# Nanobody variants against an Amycolatopsis CGNR zinc finger protein

The target is a zinc finger CGNR domain-containing protein from Amycolatopsis.

Target sequence: MTWEKDRPAAAEFHRVPAPLVPVFDFVNTLDARSFGGRSTSDDLADWLGEHTEDEAALAVRLRTALRQLTEANRDGTTKNPAGFAALAAELPLEARVRGLAPVDGGCRGRLEELLASVVIATADGSWARMKTCGAPDCQWVFYDHSKPRNARWCSTAGCGNRMKTRAYRARG

Starting nanobody, numbered sequentially along the chain: QLQLVESGGGLVQAGGSMRLSCAASGTYMFIRMGWHRQAPGKQRELVAKIFGGVTKYDDSVKGRFTISRDNTKNTVYLQMNSLKVEDTAVYYCAARLRRPGAEDYWGQGTQVTVSS

Structure prediction before any mutation:
């Protein structure tokens, strides 16, 4: 029954605000989960589809920057990643009365749309709830629905309990 | 329990068309859905997939096959046109959940036979 109780990914998806779902999918193309004998995996090429080497490099830079921001959100800090201004300059956005639009089409435009979503979510306060799991061997990005906005784990029943058990045994 | 159920297979003449469907039970959310096929004596190979709205096709089916997904349902389709005898295989639906460490779930397969 642990699988059924641990279906947090499906439940977490239903809770992620619609504008942030593409960002959630993008940052989680990197699955750094390594506990239980698992190897890390990376689905970014699948997300990109047909792309140039320059577009792949840009996507890796954006994913890294966004994951640094979700780590900062977990830790309660607001520091921008190093080099963010240069990255943002390569992902231009056009202001509209009701939002932000990508300048480019194709793969680059999709990356621009991700950045637009993050900017808008920062302004409405929802971005602060996008967080990297505190378990070093997990690193899954999740949306914090907790009332005090202080969740540290992608799943209380999963990584939360696993980290508590590890800490208890280490005090021995 | 998550199940993927393929339908629409059968016998078709070369040059003909066929549409496969794959429906997932329940209200699960998937990051990736797609189709693979396995011809007798061969390894299972990718035919087409959708990942976050982006499609990818094996070169042997490009221009002939079209994958689509109903965003309001957990259903993925494969429209197969200009079928060739070499397309004969068992076609499997595959999907990956939006969760950490998820492996692909597979359907039972549906036979597609293309006669000359």
């Amino acid at each position: 029954m642990t699988w059924e109780k641990d279906r947090p990914a499906a439940a977490e998806f239903h809770r992620v605000p619609a504008p942030l779902v593409p960002v959630f999918d993008f940052v989680n193309t990197l699955d750094a989960r390594s506990f239980g004998g698992r190897s890390t995996s990376d689905d970014l090429a699948d997300w990109l589809g047909e792309h140039t080497e320059d577009e792949a490099a840009l996507a890796v830079r954006l994913r890294t920057a966004l994951r640094q921001l979700t780590e900062a959100n977990r830790d309660g800090t607001t520091k921008n990643p190093a080099g963010f201004a240069a990255l943002a300059a390569e992902l231009p956005l056009e202001a509209r009365v009701r939002g932000l639009a990508p300048v480019d089409g194709g793969c680059r435009g999709r990356l621009e749309e991700l950045l637009a979503s993050v900017v808008i979510a920062t302004a409405d306060g929802s971005w602060a709830r996008m967080k990297t799991c505190g378990a070093p061997d997990c690193q899954w990005v999740f949306y914090d629905h907790s009332k005090p906005r202080n969740a540290r784990w992608c799943s209380t029943a999963g990584c939360g309990n696993r980290m508590k058990t590890r800490a208890y045994r280490a005090r021995g | 329990q998550l199940q993927l159920v393929e339908s629409g297979g059968g016998l078709v003449q070369a040059g003909g068309s066929m549409r496969l469907s794959c429906a997932a039970s329940g209200t699960y959310m998937f990051i990736r859905m797609g189709w693979h096929r396995q011809a007798p004596g061969k390894q299972r190979e990718l035919v087409a997939k959708i990942f976050g709205g982006v499609t990818k096709y094996d070169d042997s089916v490009k221009g002939r096959f079209t994958i689509s997904r109903d965003n309001t349902k957990n259903t993925v389709y494969l429209q197969m046109n200009s079928l060739k005898v070499e397309d004969t295989a068992v076609y499997y639906c595959a999907a990956r959940l939006r969760r950490p460490g998820a492996e692909d779930y597979w359907g039972q397969g549906t036979q597609v036979t293309v006669s000359s």

All structures and effects on binding described here come from computation, not experiment.

## CDR3 and CDR2 on the target's loops and helices

Step 1 is p.Pro100Val. In the binder's CDR3, Pro100 rests against target Trp140 and makes a backbone hydrogen bond to target Arg33. The variant ranks worse than the starting design, which remains the parent, the design on which the next edits are made. Valine yields no reliable model of the complex. Proline's ring may hold the backbone in a shape that suits these target loops.

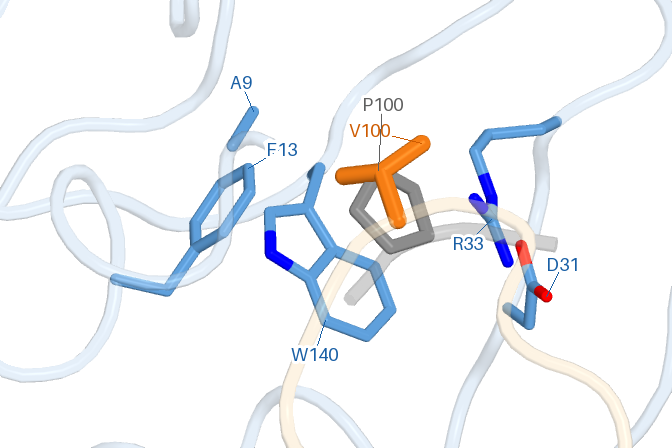
The site of p.Pro100Val, with the old side chain gray, the new one orange and target residues, including Arg33 and Trp140, blue. Throughout, dashed lines are the polar contacts of just the one model drawn; the text follows the consensus of the predictions, so the two can differ.

Step 2 is p.Thr27Asp/p.Phe51Thr. Thr27 in CDR1 grazes target His14, while Phe51 in CDR2 lies against target Thr29, Asp43, Asp46 and Trp47. The pair is predicted to destabilize the complex, and the binder's position becomes uncertain. Losing a broad aromatic face could be costly, as could adding negative charge against an acidic target.

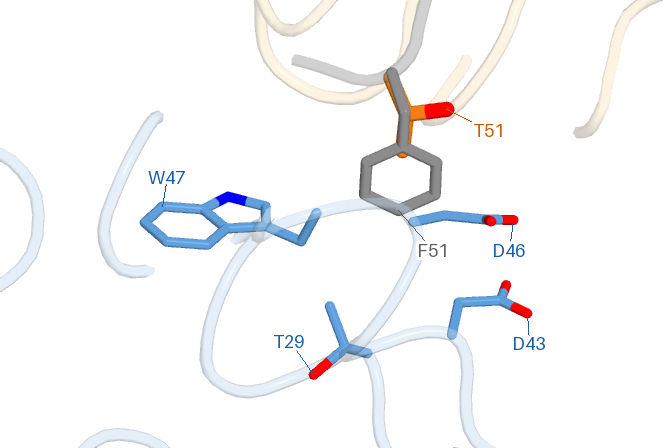
The p.Phe51Thr edit among target Thr29, Asp43, Asp46 and Trp47.

Step 3, p.Arg98Lys, changes a CDR3 arginine that leans on target Asp25 and forms a salt bridge with it. Lysine ranks worse and gives no dependable pose. Because the positive charge is retained, arginine's reach or its flat, hydrogen-bonding guanidinium group probably matters too.

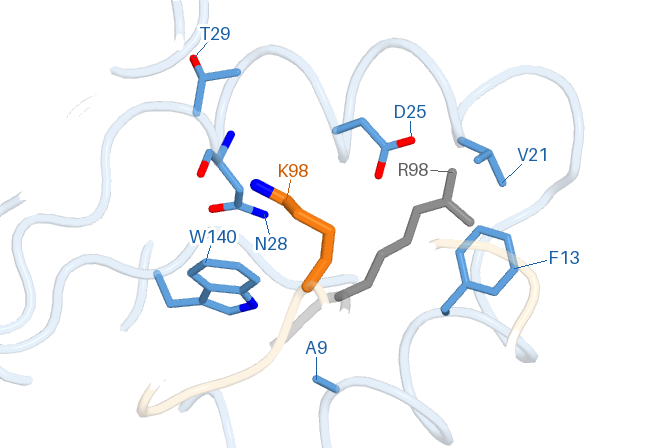
The p.Arg98Lys edit laid onto the parent's pose, near target Phe13 and Asp25.

Step 4 combines p.Ile31Arg/p.Gly53Tyr/p.Arg99Gly. Ile31 in CDR1 contacts target Asp25, Gly53 in CDR2 has no consistent partner, and Arg99 in CDR3 contacts target Trp3. The combination ranks worse, and its contacts cannot be assigned. Removing a glycine from one loop and adding one to another may disturb their shapes, but no single edit can be blamed.

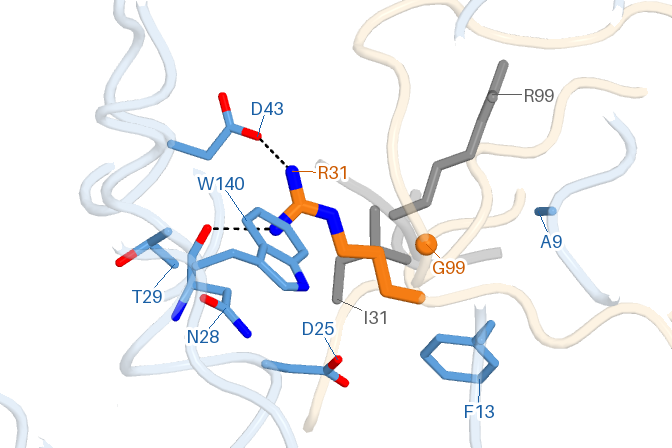
The p.Arg99Gly and p.Ile31Arg edits, with target residues including Phe13, Asp25 and Trp140.

## CDR1 and CDR3 around target Phe13 and Asp25

Step 5, p.Met29Ser, replaces a CDR1 methionine lying against target Phe13 and His14. It is predicted to stabilize the complex, and this variant becomes the parent. Ser29 keeps the Phe13 contact but not His14, and binder Tyr28 loses its hydrogen bond to target Arg7. These losses do not explain the gain, although a smaller residue may let the loop settle more comfortably.

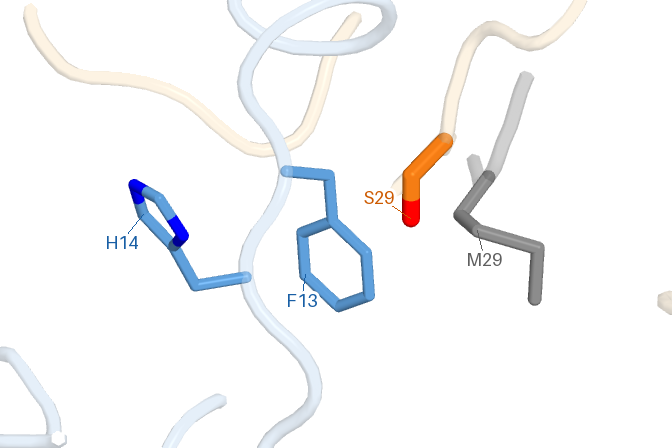
The p.Met29Ser edit beside target Phe13 and His14.

Step 6 is p.Ser29Met/p.Gly53Tyr/p.Arg99Gly. In this parent, Ser29 touches target Phe13, Gly53 still lacks a steady partner, and Arg99 rests on target Ala9. The variant ranks far worse and cannot be placed with confidence. Reversing the previous edit probably contributes, and the other two edits also appeared together in the unfavorable step 4.

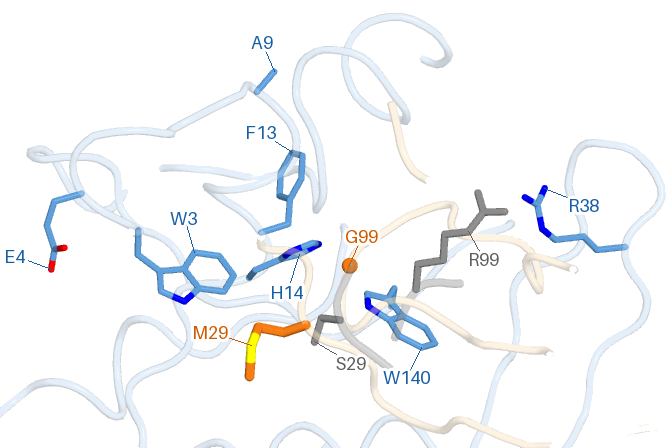
The p.Arg99Gly and p.Ser29Met edits, with target residues including Ala9, Phe13 and His14.

Step 7 is p.Arg98Ile. Binder Arg98 now lies against target Phe13 and Phe24 while pairing with Asp25. The edit is predicted to destabilize the complex greatly, and no trustworthy pose emerges. Isoleucine is hydrophobic like those rings, but it is short and branched and cannot pair with a carboxylate, which likely accounts for the loss.

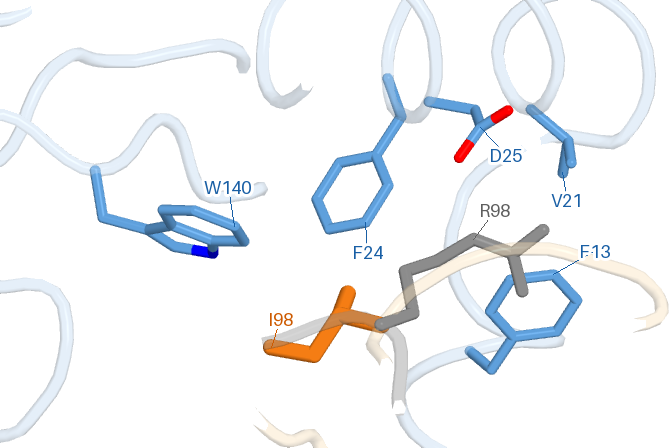
The p.Arg98Ile edit near target Phe13, Phe24 and Asp25.

Step 8 is p.Ile31Phe/p.Arg32Lys/p.Leu97Pro. In CDR1, Ile31 touches target Asp25 and Arg32 forms a salt bridge with target Asp46, while Leu97 in CDR3 makes no lasting target contact. The variant ranks better, and all three edits carry forward. Phe31 spreads across target Phe24, Asp25, Asn28 and Trp140, Lys32 pairs with Asp43 as well as Asp46, and Pro97 stays off the target. Meanwhile, binder Phe51 loses target Asp43, and binder Lys62 loses a salt bridge to target Glu50. Wider packing, better charge pairing or a stiffer CDR3 could each contribute.

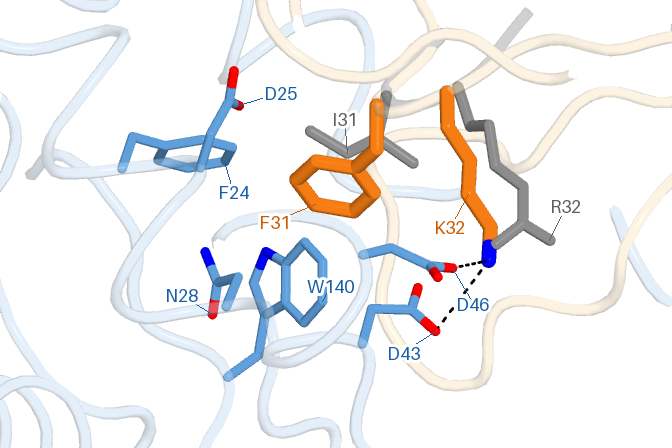
The p.Ile31Phe and p.Arg32Lys edits, with target residues including Phe24, Asp43, Asp46 and Trp140.

Step 9 applies p.Arg98Ile to the new parent, where Arg98 still meets target Phe13, Phe24 and Asp25. Again it ranks far worse, with no reliable placement. The extra packing from binder Phe31 apparently cannot substitute for the arginine.

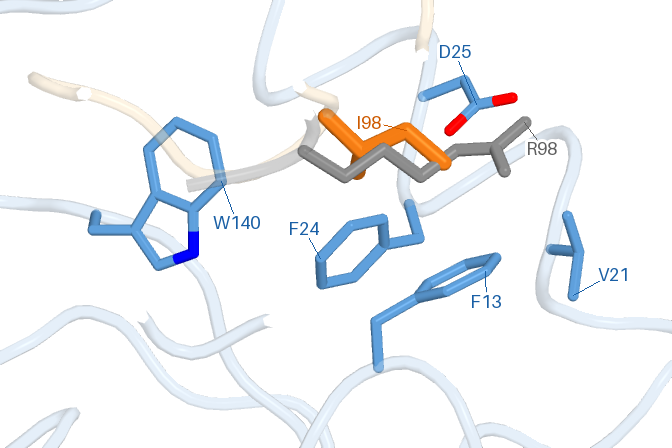
The p.Arg98Ile edit laid onto the parent's pose, with target Phe13, Val21, Phe24, Asp25 and Trp140.

Step 10 is p.Ser29Ile/p.Pro97Leu/p.Ala102Pro. Ser29 contacts target Phe13, Pro97 has no steady partner, and Ala102 in CDR3 brushes target Asp31 and Arg38. Together the edits are predicted to destabilize the complex. Ile29 meets target His14 instead, and neither Leu97 nor Pro102 engages the target. Binder Phe51 gains target Asp25, but binder Phe31 loses Phe24 and Trp140, and binder Gly101 loses its backbone hydrogen bond to target Asp31. Relocating a proline may reshape CDR3, and bulk at position 29 may displace CDR1.

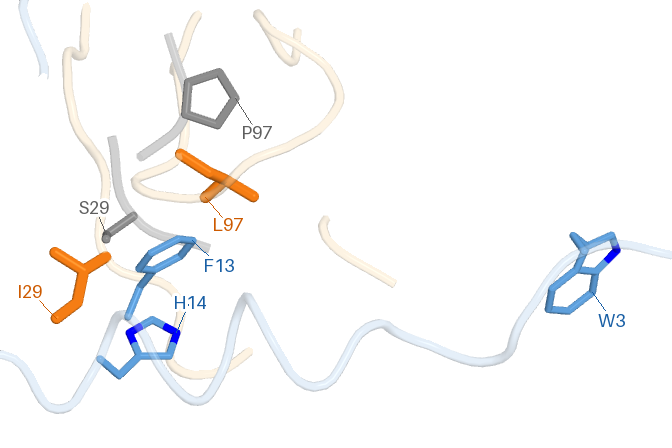
The p.Ser29Ile and p.Pro97Leu edits, with target Trp3, Phe13 and His14.

Step 11 is p.Arg98Met/p.Arg99Phe. Arg98 bridges to target Asp25 beside Phe13 and Phe24, while Arg99 now rests on target Trp3 and Pro8. This variant ranks far worse, and its interface is unresolved. Methionine offers length without charge, so the lost salt bridge is a plausible cause, though Phe99 may share the responsibility.

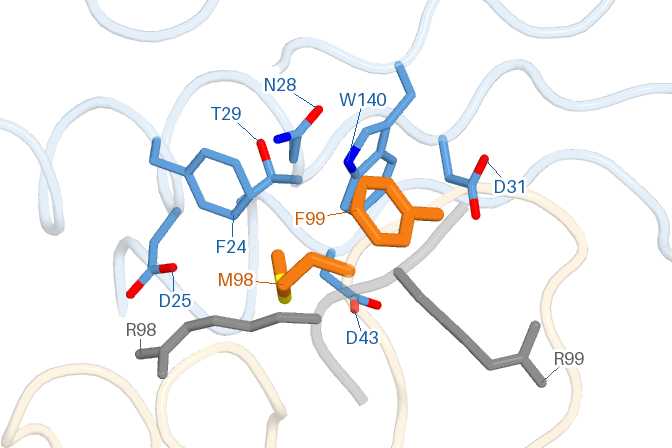
The p.Arg99Phe and p.Arg98Met edits laid onto the parent's pose, near target Phe24, Asp25 and Trp140.

## CDR2 near target Trp47 and Arg110, and the neighboring loops

Step 12 is p.Phe31Ser/p.Val54Ala. Phe31 covers target Phe24, Asp25, Asn28 and Trp140, and Val54 in CDR2 skims target Asp46, Trp47, Gly49 and Arg110. The pair is predicted to stabilize the complex, giving a new parent. Ser31 only grazes Asp25, while Ala54 keeps valine's light contacts and adds target Leu48. Binder Phe51 gains target Asp25, and binder Gly52 forms a backbone hydrogen bond to Arg110. Smaller side chains may let CDR2 sit closer, and the broad packing of Phe31 appears dispensable in this setting.

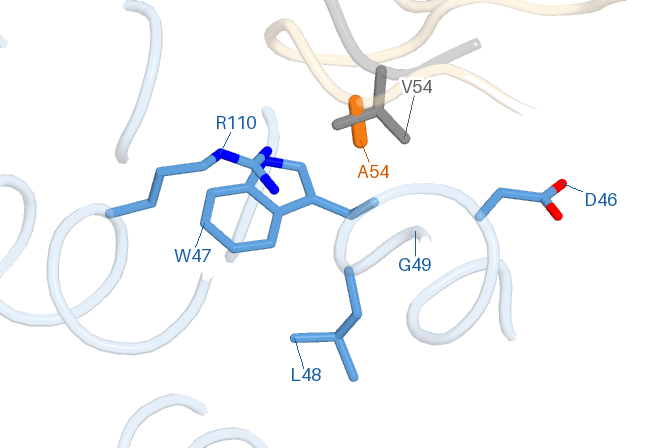
The p.Val54Ala edit with target Asp46, Trp47, Leu48, Gly49 and Arg110.

Step 13 is p.Phe51Arg/p.Arg99Trp/p.Pro100Tyr. Phe51 sits against target Asp25, Thr29, Asp46 and Trp47, and Arg99 lightly touches target Glu4 and Trp140. Pro100 contacts target Cys138 and Trp140, with its backbone bonded to Arg33. The variant ranks far worse and has no credible pose. The replacement of Phe51 and Pro100 likely disrupts separate packing sites at once, consistent with steps 1 and 2, although the effect of Trp99 is unknown.

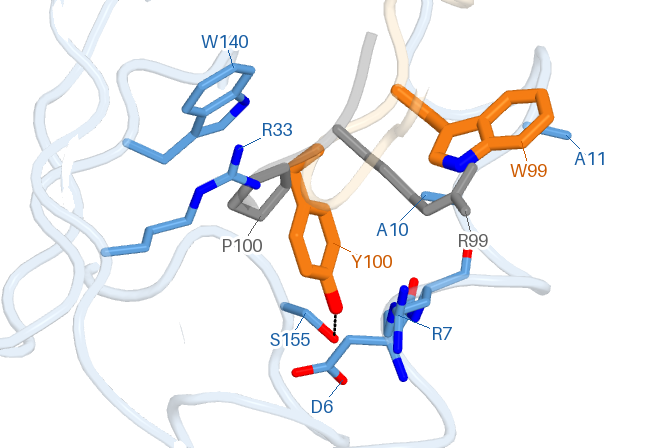
The p.Pro100Tyr and p.Arg99Trp edits, with target residues including Arg7, Arg33 and Trp140.

Step 14 is p.Tyr28Trp/p.Arg98Gly. Tyr28 in CDR1 has no regular partner in this parent, whereas Arg98 presses against target Phe13, Phe24 and Asp25 and retains its salt bridge. The edits are predicted to destabilize the complex severely. The binder shifts, leaving Trp28 brushing target Arg15 and Gly98 brushing target Trp140. Binder Arg96 loses its salt bridge to target Asp43, and Gly101 its hydrogen bond to target Asp31. In the nanobody framework, Arg69 now pairs with Asp25 and Asn71 meets target Val21. The rearrangement suggests that Arg98 helps set the binder's overall orientation.

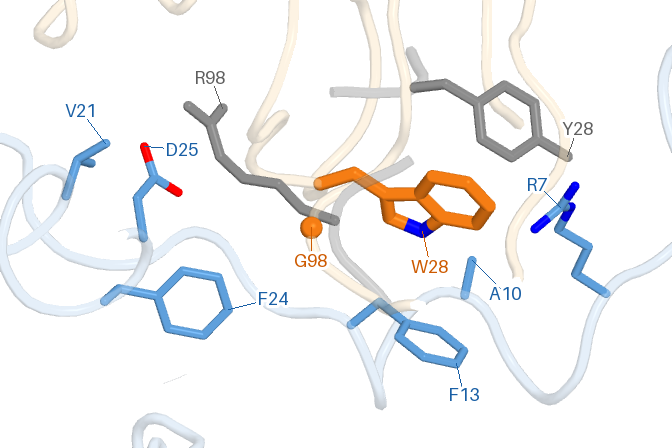
The p.Arg98Gly and p.Tyr28Trp edits, with target residues including Phe13, Phe24 and Asp25.

Step 15 is p.Ser29Thr/p.Ser31Pro/p.Gly52Glu. Ser29 contacts target Phe13, Ser31 grazes target Asp25, and the Gly52 backbone bonds to target Arg110. The variant ranks worse, so the parent stands. Thr29 has no steady contact, Pro31 rests on Asp25, and binder Lys32 gains packing against target Asp46, while binder Phe51 loses Asp25. Glu52 forms a salt bridge with Arg110 and a hydrogen bond to target Trp47, but it also approaches the negatively charged Asp25. That repulsion and the lost packing may outweigh the new bonds.

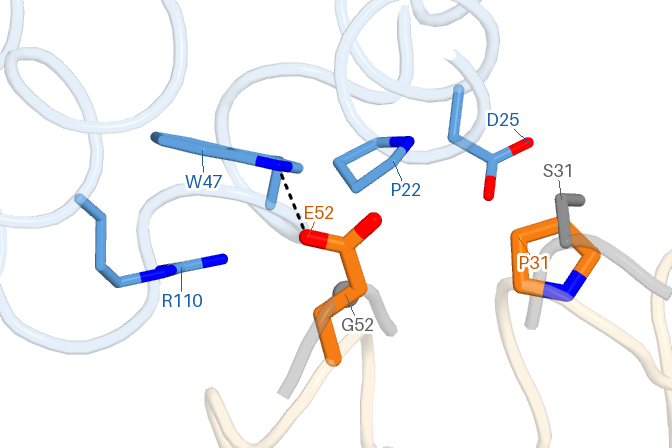
The p.Gly52Glu and p.Ser31Pro edits, with target Pro22, Asp25, Trp47 and Arg110.

## The interface as a whole

The best design is the variant from step 12, which differs from the start by p.Met29Ser/p.Ile31Ser/p.Arg32Lys/p.Val54Ala/p.Leu97Pro. It ranks far better than the start, and its interface is predicted with moderate confidence.

Its sequence: QLQLVESGGGLVQAGGSMRLSCAASGTYSFSKMGWHRQAPGKQRELVAKIFGGATKYDDSVKGRFTISRDNTKNTVYLQMNSLKVEDTAVYYCAARPRRPGAEDYWGQGTQVTVSS

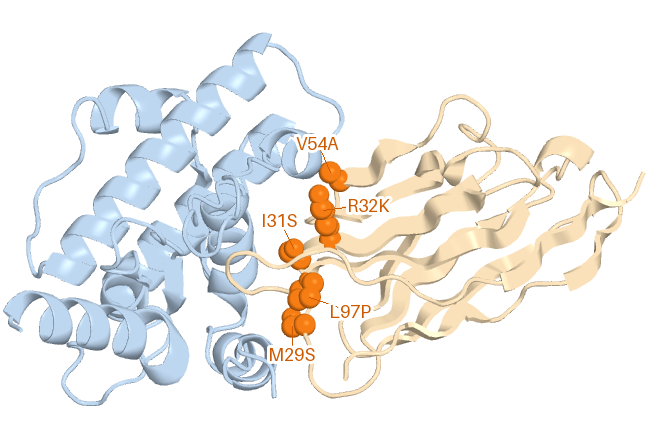
The whole final complex, with the target pale blue, the binder pale orange and side chains that differ from the start as orange spheres.

The predictions favor a binder that answers this target's aspartates with positive charge. Arginine at position 98 has the strongest support: it pairs with target Asp25 while lying against Phe13 and Phe24, and even lysine ranks worse. Binder Lys32, Lys49 and Arg96 cover target Asp43 and Asp46. The models also favor aromatic Phe51 against target Trp47 and Pro100 against target Trp140, supported by backbone hydrogen bonds from binder Thr27, Gly52, Pro100 and Gly101.

A small residue is preferred at binder position 29, and possibly at 31 and 54, which shrink only together. The predictions argue against replacing Arg98 or Pro100 and, on the weaker evidence of combined edits, against removing the ring at position 51 or bringing an acidic side chain close to target Asp25.